# Nanobody design against a bAvd family protein

The target is a diversity-generating retroelement protein of the bAvd family, from Bacteroidota.

Target sequence: MDFRNLYAYQKSFELAMEIFELSKIFPKEEKYSLTDQVRRSSRSVCGNIAEAYRKRIYPNHFISKLTDSDAENSETNVWLEFALKCDYISKDSYDALLLKNIEIGKLINYMVSNPQKFGCVVGHSPKTETETEN

Starting nanobody, numbered sequentially along the chain rather than by an antibody scheme: QVQLVETGGGLVQAGGSLRLSCATSGFPFHLINHGWYRQAPGKERELVASITLNGKTNYADSVKGRFTISRDNAKNTISLEMNSLKPDDTAVYYCNIISNSWRGFDNWGQGTQVTVSS

Predicted complex (target, then binder):
């Protein structure tokens, strides 16, 4: 199973691309501020999911990177709310993006709650690691 | 780059019909509310019709029942079907995206001239 087959990865990548295209309508004054921040945070959701998957033999790293991803997803919500309040996007656009943002959060939380379904064996360590016995 | 290009204007007799088209690019069309505006000589630009990303429409009282706004997500276009045209409908017509406050995006195209003769 490749991380690109993960639903959380696919949905977060799709949202990040939509945010990239949508942020093109933001004022150029935001280029190095709100636009930069929302693009960074939405892309980091994807990157952290991929990293979590590649580190899945280490349960603490798997969970840690997924909670990082969840934090970036929440940060993306904050930036989208600023875009709404600054009148760069409509309430309808914000609500549509928020539904996708919430779906991604649920998918990440499912992975955190079901690590065994993603090749992460909780309570076991590779034979050379002592961390899982603590 | 965000672009909105208006076409379909022309000269028409009172009581006639026209269909305006707005070709869009450079933004995710399916996530954006759109509107048609018009500006007659010596008057302020006014919103005449709007359509949300969910297809909900609103019209200025002066055009209700005569104008129909529509959107095509497959072609990224917005159309304005104008029937029973009156000389008072003479204006340059513009399409634009609409923010939460029903204001147009500050990147107006050239528009398309509609002239209704009596």
């Amino acid at each position: 199973m490749d991380f690109r087959n993960l639903y959380a990865y696919q949905k977060s990548f799709e949202l990040a691309m939509e945010i990239f295209e949508l942020s093109k309508i933001f004022p150029k004054e935001e280029k190095y501020s709100l636009t930069d921040q929302v693009r960074r945070s939405s892309r980091s959701v994807c990157g952290n999911i991929a990293e979590a998957y590649r580190k899945r033999i280490y349960p603490n790293h798997f969970i840690s990177k997924l909670t990082d991803s969840d934090a970036e997803n929440s940060e993306t919500n904050v930036w989208l709310e600023f875009a709404l309040k600054c009148d760069y996007i409509s309430k309808d656009s914000y609500d549509a993006l928020l539904l996708k943002n919430i779906e991604i959060g649920k998918l990440i939380n499912y992975m955190v709650s079901n690590p065994q379904k993603f090749g992460c064996v909780v309570g076991h360590s590779p034979k050379t690691e002592t961390e899982t016995e603590n | 780059q965000v672009q909105l290009v208006e076409t379909g204007g022309g000269l028409v007799q009172a009581g006639g019909s026209l269909r305006l088209s707005c070709a869009t690019s450079g933004f995710p069309f399916h996530l954006i509310n759109h509107g048609w505006y018009r500006q007659a000589p010596g008057k302020e630009r006014e919103l005449v019709a709007s359509i949300t990303l969910n297809g909900k429409t609103n019209y200025a009282d002066s055009v209700k029942g005569r104008f129909t706004i529509s959107r095509d997500n497959a072609k990224n276009t917005i159309s304005l079907e104008m029937n029973s045209l009156k000389p008072d409908d003479t204006a340059v017509y513009y399409c634009n995206i609409i923010s939460n406050s029903w204001r147009g995006f500050d990147n107006w195209g050239q528009g398309t001239q509609v002239t209704v003769s009596s």

All structures and effects on binding described here are computed, and none has been tested by experiment.

## The CDR loops along the target's helices

The P28R+L31Y mutant is predicted to associate less readily than the starting design, which is the initial reference. In the reference's CDR1, P28 rests against target E21 and L22, while L31 lies against target E18 and makes a backbone hydrogen bond to target S93. The mutant cannot be placed reliably. Its larger side chains may crowd this surface, but their effects cannot be separated.

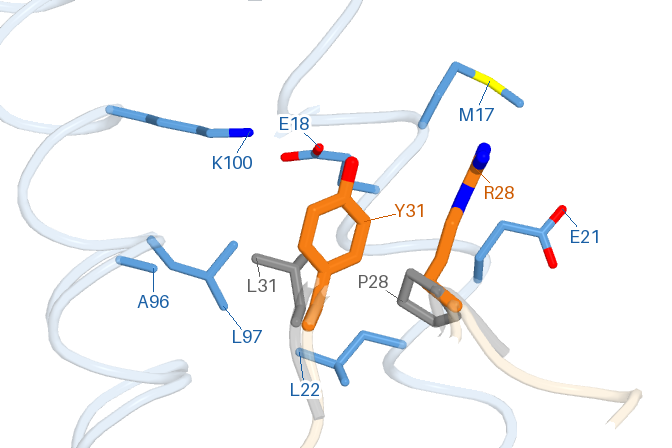
L31Y and P28R laid onto the reference pose near target E18, E21 and L22, with old side chains gray, new ones orange and target residues blue. In every panel, a dashed line is a polar contact in that particular model; some don't hold up in repeat predictions, and the text doesn't count them.

The expected consequence of L31H+S101R is greatly weakened binding. A polar ring replaces the leucine beside target E18, and CDR3 gives up the serine that hydrogen-bonds to target D87. Arginine might seem a natural partner for that aspartate, but the model finds no dependable arrangement for the complex, and either mutation could be responsible.

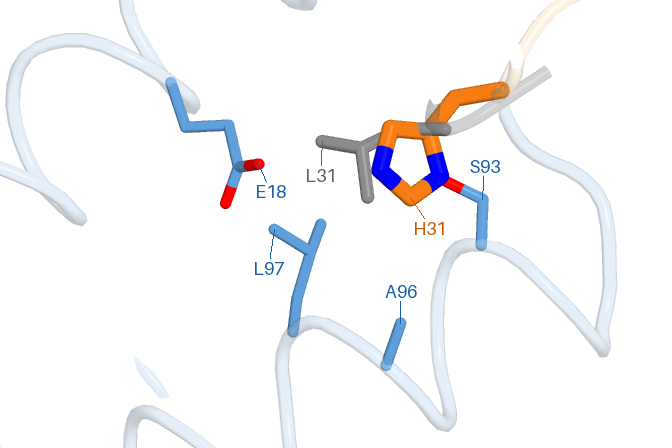
L31H beside target E18, S93, A96 and L97.

With T52I, the binder is predicted to engage the target less readily. T52, in CDR2, only grazes target D92, and the mutant's position is uncertain. A bulkier, nonpolar branched side chain may sit poorly next to a carboxylate, although so light a contact explains little.

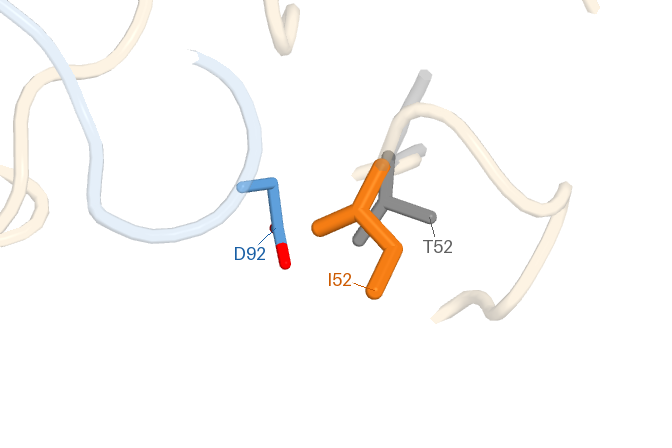
T52I next to target D92.

The L53P+S99R mutant also associates less readily than the reference in the prediction, with no trustworthy pose. L53 in CDR2 leans on target D92, and S99 in CDR3 brushes target D87 and S90. Proline could distort CDR2, or arginine could be too long for the space at 99.

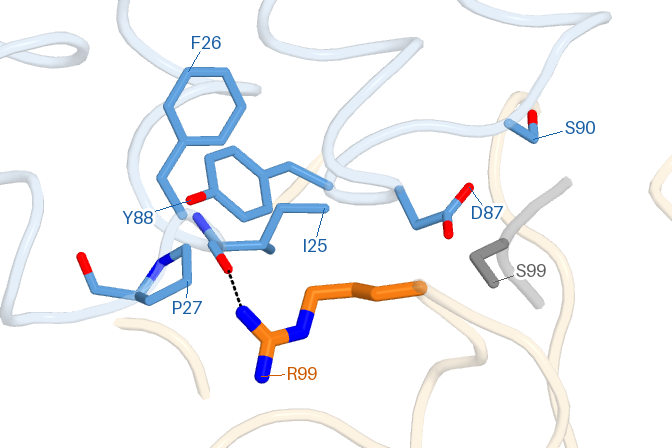
S99R among target I25, D87, Y88 and S90.

G26H weakens computed binding sharply. This CDR1 glycine makes only glancing contact with target E21 and K24, and the histidine mutant has no well-defined placement. The contacts do not account for so large a loss. Glycine allows backbone angles that other residues disfavor, so the cause may lie in the shape of the loop.

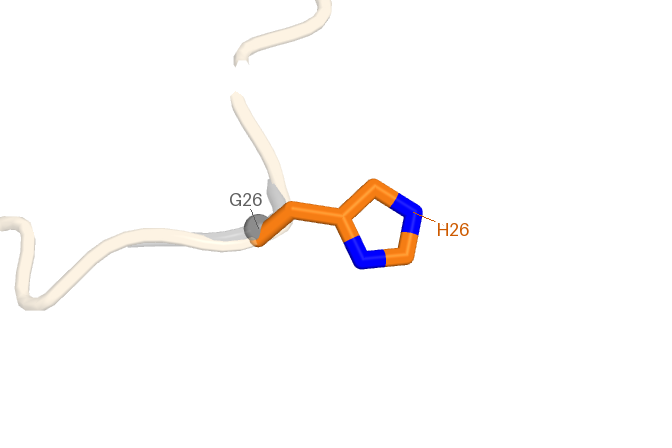
G26H laid onto the reference pose, with no target residue close enough to be drawn.

## CDR3 and the neighboring loops

Carrying F105V, the binder is expected to bind more readily, and this mutant becomes the reference. F105 in CDR3 lies against target I25, whereas the valine has no lasting contact with the target. Elsewhere, framework residue V2 settles against target K24, and binder S101 gains a backbone hydrogen bond to target D87. Removing the ring plausibly lets the rest of the binder seat better, so a hydrophobic contact is not always worth its bulk.

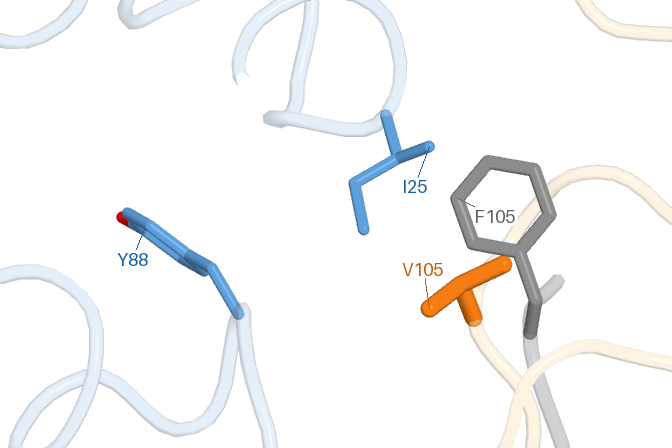
F105V near target I25 and Y88.

The N100L mutant is modeled as associating far less readily than the new reference. Binder N100 lies against target L84, and its backbone hydrogen-bonds to target D87 and to the main chain of I89. Its side chain also bonds to the backbone of target K91. Leucine cannot make that last bond, and the mutant has no reliable pose. A branched, wholly nonpolar side chain seems ill suited to a spot lined with polar backbone groups.

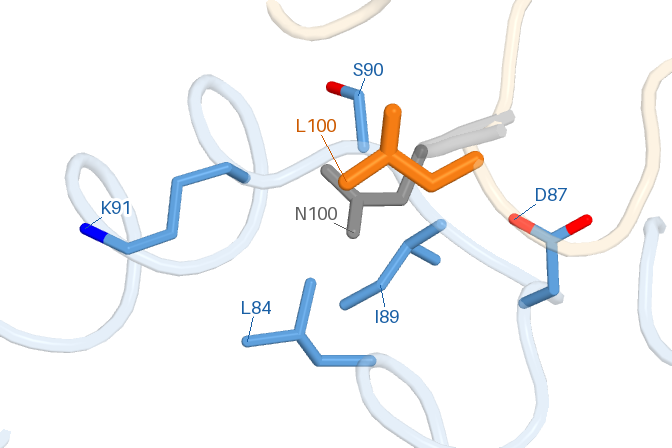
N100L laid onto the reference pose beside target L84, D87, I89 and K91.

The predicted effect of L53S+R103Y is much weaker binding. Serine offers less surface than L53 for covering target D92, and tyrosine cannot replace the salt bridge between R103 in CDR3 and target D87. The complex is too uncertain to show which loss matters more.

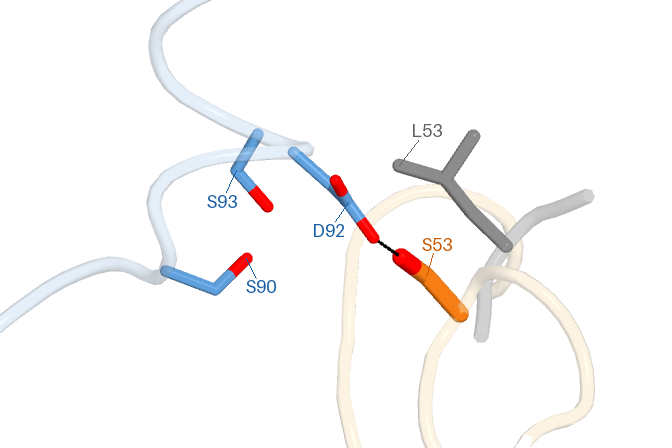
L53S near target S90, D92 and S93.

With G26K+R103I, the binder is expected to bind far less readily, again without a credible placement. Isoleucine removes the charge that pairs with target D87, and lysine brings a positive side chain to the glycine position near target K24. Since G26H is costly by itself, this result cannot be assigned to the missing salt bridge alone.

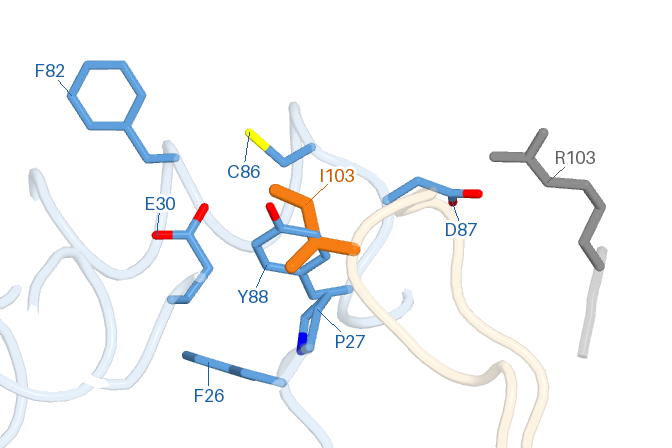
R103I laid onto the reference pose near target C86, D87 and Y88.

The L31V+L53S mutant is predicted to associate far less readily than the reference. Both leucines are shortened, one facing target E18 and the other target D92, and the model cannot settle on a pose. Acidic side chains have nonpolar stems that leucine can cover, and the smaller replacements may fall short of them.

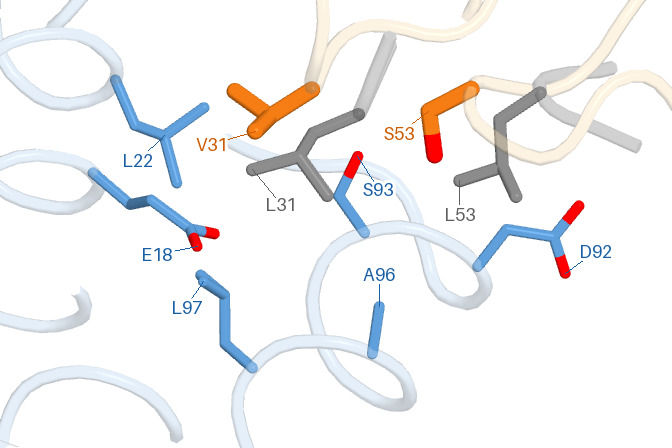
L31V and L53S with target E18, L22, D92 and S93.

## The target surface from L84 to D92

N33R+S99T strengthens predicted binding and joins F105V in the reference. In CDR1, N33 hydrogen-bonds to target D92 and rests against it. Arginine turns this into a salt bridge and also reaches target S90. Threonine at 99 keeps the hydrogen bond and packing that serine now makes with target D87.

Nearby, binder T52 closes onto target D92, binder L53 adds a backbone hydrogen bond to it, and binder N100 meets target K91. Charge pairing is an attractive explanation, but this mutant does not separate the two mutations.

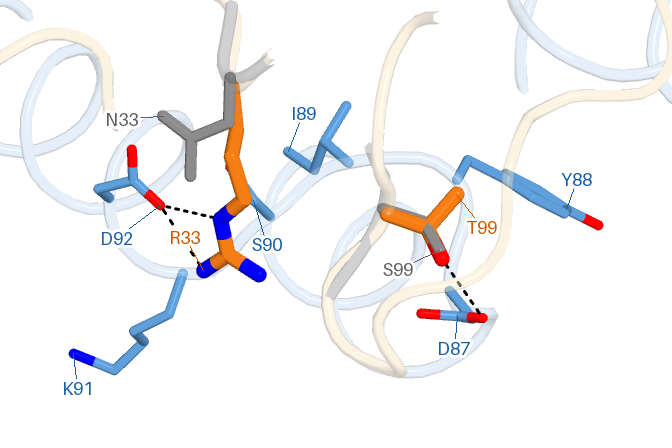
S99T and N33R along the target segment from D87 to D92.

Given I32V+N100K, the binder is expected to bind more readily still, and both mutations are carried forward. Position 32 in CDR1 only skims target L22 and S93, and valine drops a faint contact with target I25. Binder K100 keeps the packing on target L84 and the backbone bonds to D87 and I89, but loses asparagine's contacts with S90 and K91. Binder T99 now touches target Y88, while binder H30 loses its hydrogen bond to target E18.

The contacts do not clearly explain the gain, and neither mutation can take the credit. They do suggest that the side-chain bond to K91 is dispensable. Unlike leucine, lysine may fit because it has a slender stem and a polar tip.

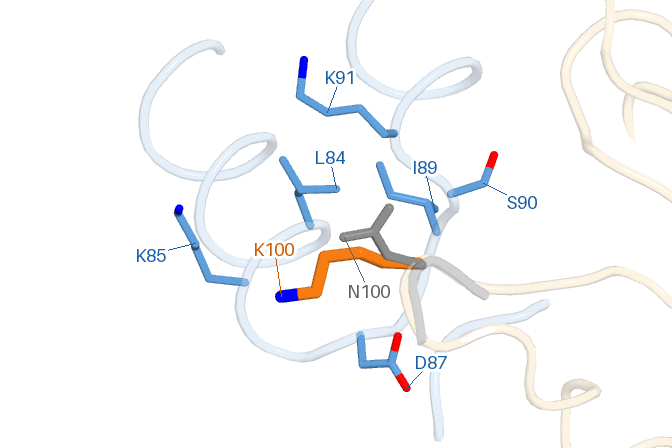
N100K beside target L84, K85, D87, I89 and K91.

The T99S mutant, which restores the original serine, associates less readily than the reference in the model. Serine keeps the hydrogen bond and packing with target D87 but loses the contact with target Y88. Binder H30 regains its bond to target E18 without making up the difference. This isolates a benefit of threonine in the current background, probably from its methyl group meeting the aromatic side chain.

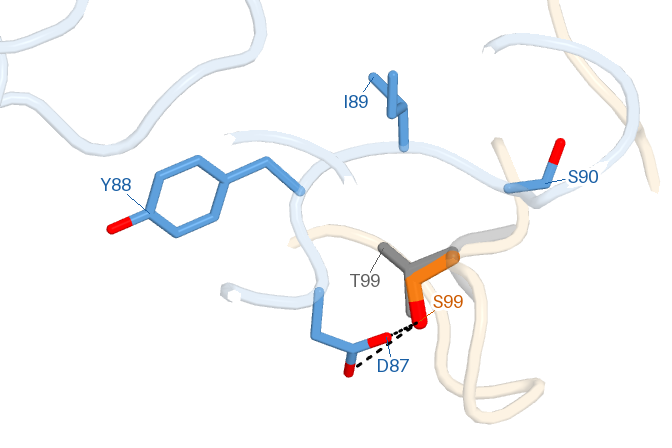
T99S near target D87 and Y88.

## Around target D87 and the CDR1 edge

The computed consequence of H30S+S101Y is greatly weakened binding. H30 is by now only in light contact with target E18, and serine makes no steady contact. Tyrosine at 101 retains the backbone bond to target D87 but trades the side-chain hydrogen bond for packing. Binder K100 also moves close to the like-charged target K85. The lost bond to D87 is a plausible cause, though H30S may contribute.

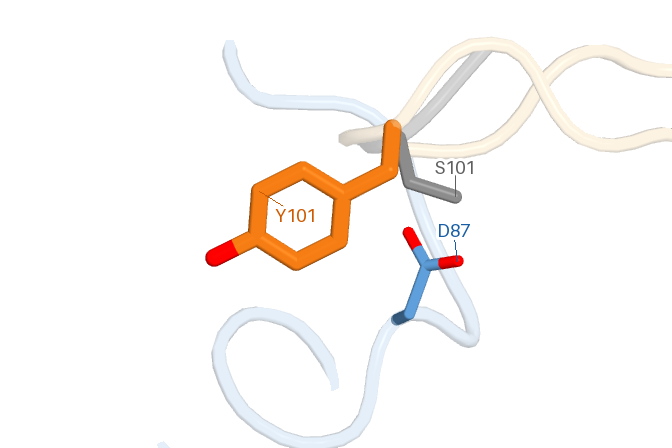
S101Y against target D87.

With G26D+S101N, the binder is predicted to bind far less readily. D26 stays at the fringe of target E21 and K24, while N101 keeps a side-chain hydrogen bond to target D87 but loses the backbone one. Binder V2, T52 and L53 lose their packing on target K24, D92 and S93, respectively. Binder F27, H30 and K100 gain contacts with target L22, E18 and D87, which evidently do not compensate. Such scattered changes suggest a shift of the whole binder, which either mutation could cause.

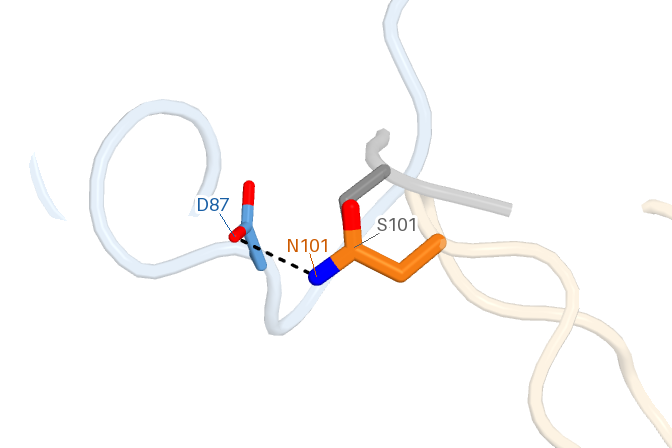
S101N beside target D87.

The T52P+K100R mutant is expected to associate about as readily as the reference, which stays unchanged. Proline loosens the contact with target D92, and binder V2 picks up target I25. Arginine preserves the packing on target L84 and the backbone bonds to D87 and I89, though it comes near the positive K85. Position 100 thus appears to accept either long basic residue, unless the two mutations offset each other.

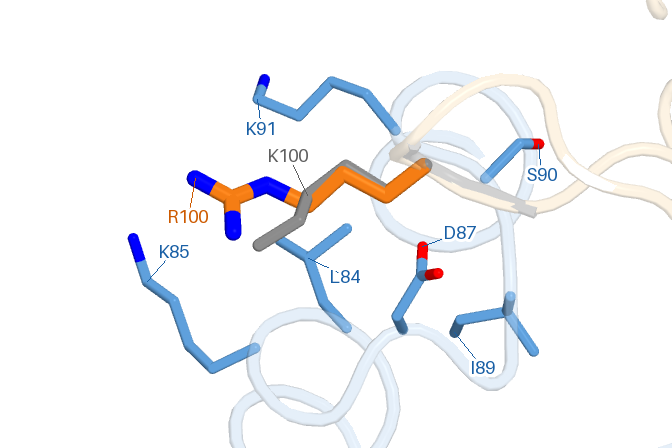
K100R near target L84, K85, D87 and I89.

L31P+I97T weakens predicted binding severely and leaves the pose unresolved. Proline constrains CDR1 and removes the backbone NH at a position whose main chain bonds to target S93. Threonine places a smaller, polar side chain where I97 in CDR3 meets the hydrophobic target I25. Either could disrupt the fit.

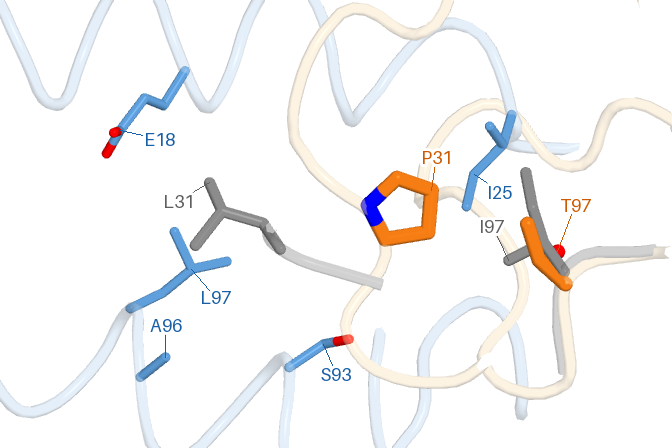
L31P and I97T laid onto the reference pose near target E18, I25 and S93.

## What the target asks of a binder

The best design overall carries I32V+N33R+S99T+N100K+F105V. It is predicted to bind far better than the starting nanobody, and its interface is modeled with confidence.

Final sequence: QVQLVETGGGLVQAGGSLRLSCATSGFPFHLVRHGWYRQAPGKERELVASITLNGKTNYADSVKGRFTISRDNAKNTISLEMNSLKPDDTAVYYCNIITKSWRGVDNWGQGTQVTVSS

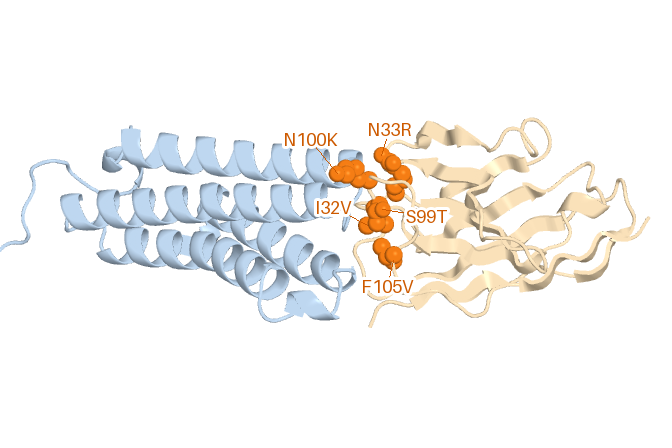
The whole final complex, with the target pale blue, the binder pale orange and the side chains that differ from the start as orange spheres.

The predictions favor a binder organized around two target aspartates. D87 is held by CDR3, through threonine at 99, the backbone at 100, serine at 101 and an R103 salt bridge. Threonine outperforms serine at 99, apparently by also reaching target Y88. Position 100 suits lysine, and probably arginine, lying along target L84 with its backbone paired to I89. Target D92 takes a salt bridge from binder R33 and packing from T52 and L53.

On the helix from target E18 to I25, the predictions favor keeping nonpolar packing: binder L31 on E18, P28 on E21 and L22, V2 on K24, and F27 and I97 on I25. At binder position 105, valine is preferred to phenylalanine despite making no steady contact.

The clearest things to avoid, each tested alone, are histidine in place of binder G26, isoleucine at 52, leucine at 100 and a return to serine at 99. Every mutant that replaces binder L31, L53, S101 or R103 also fares worse in the predictions, but always with a second mutation present, so the case for keeping each of those residues is less direct.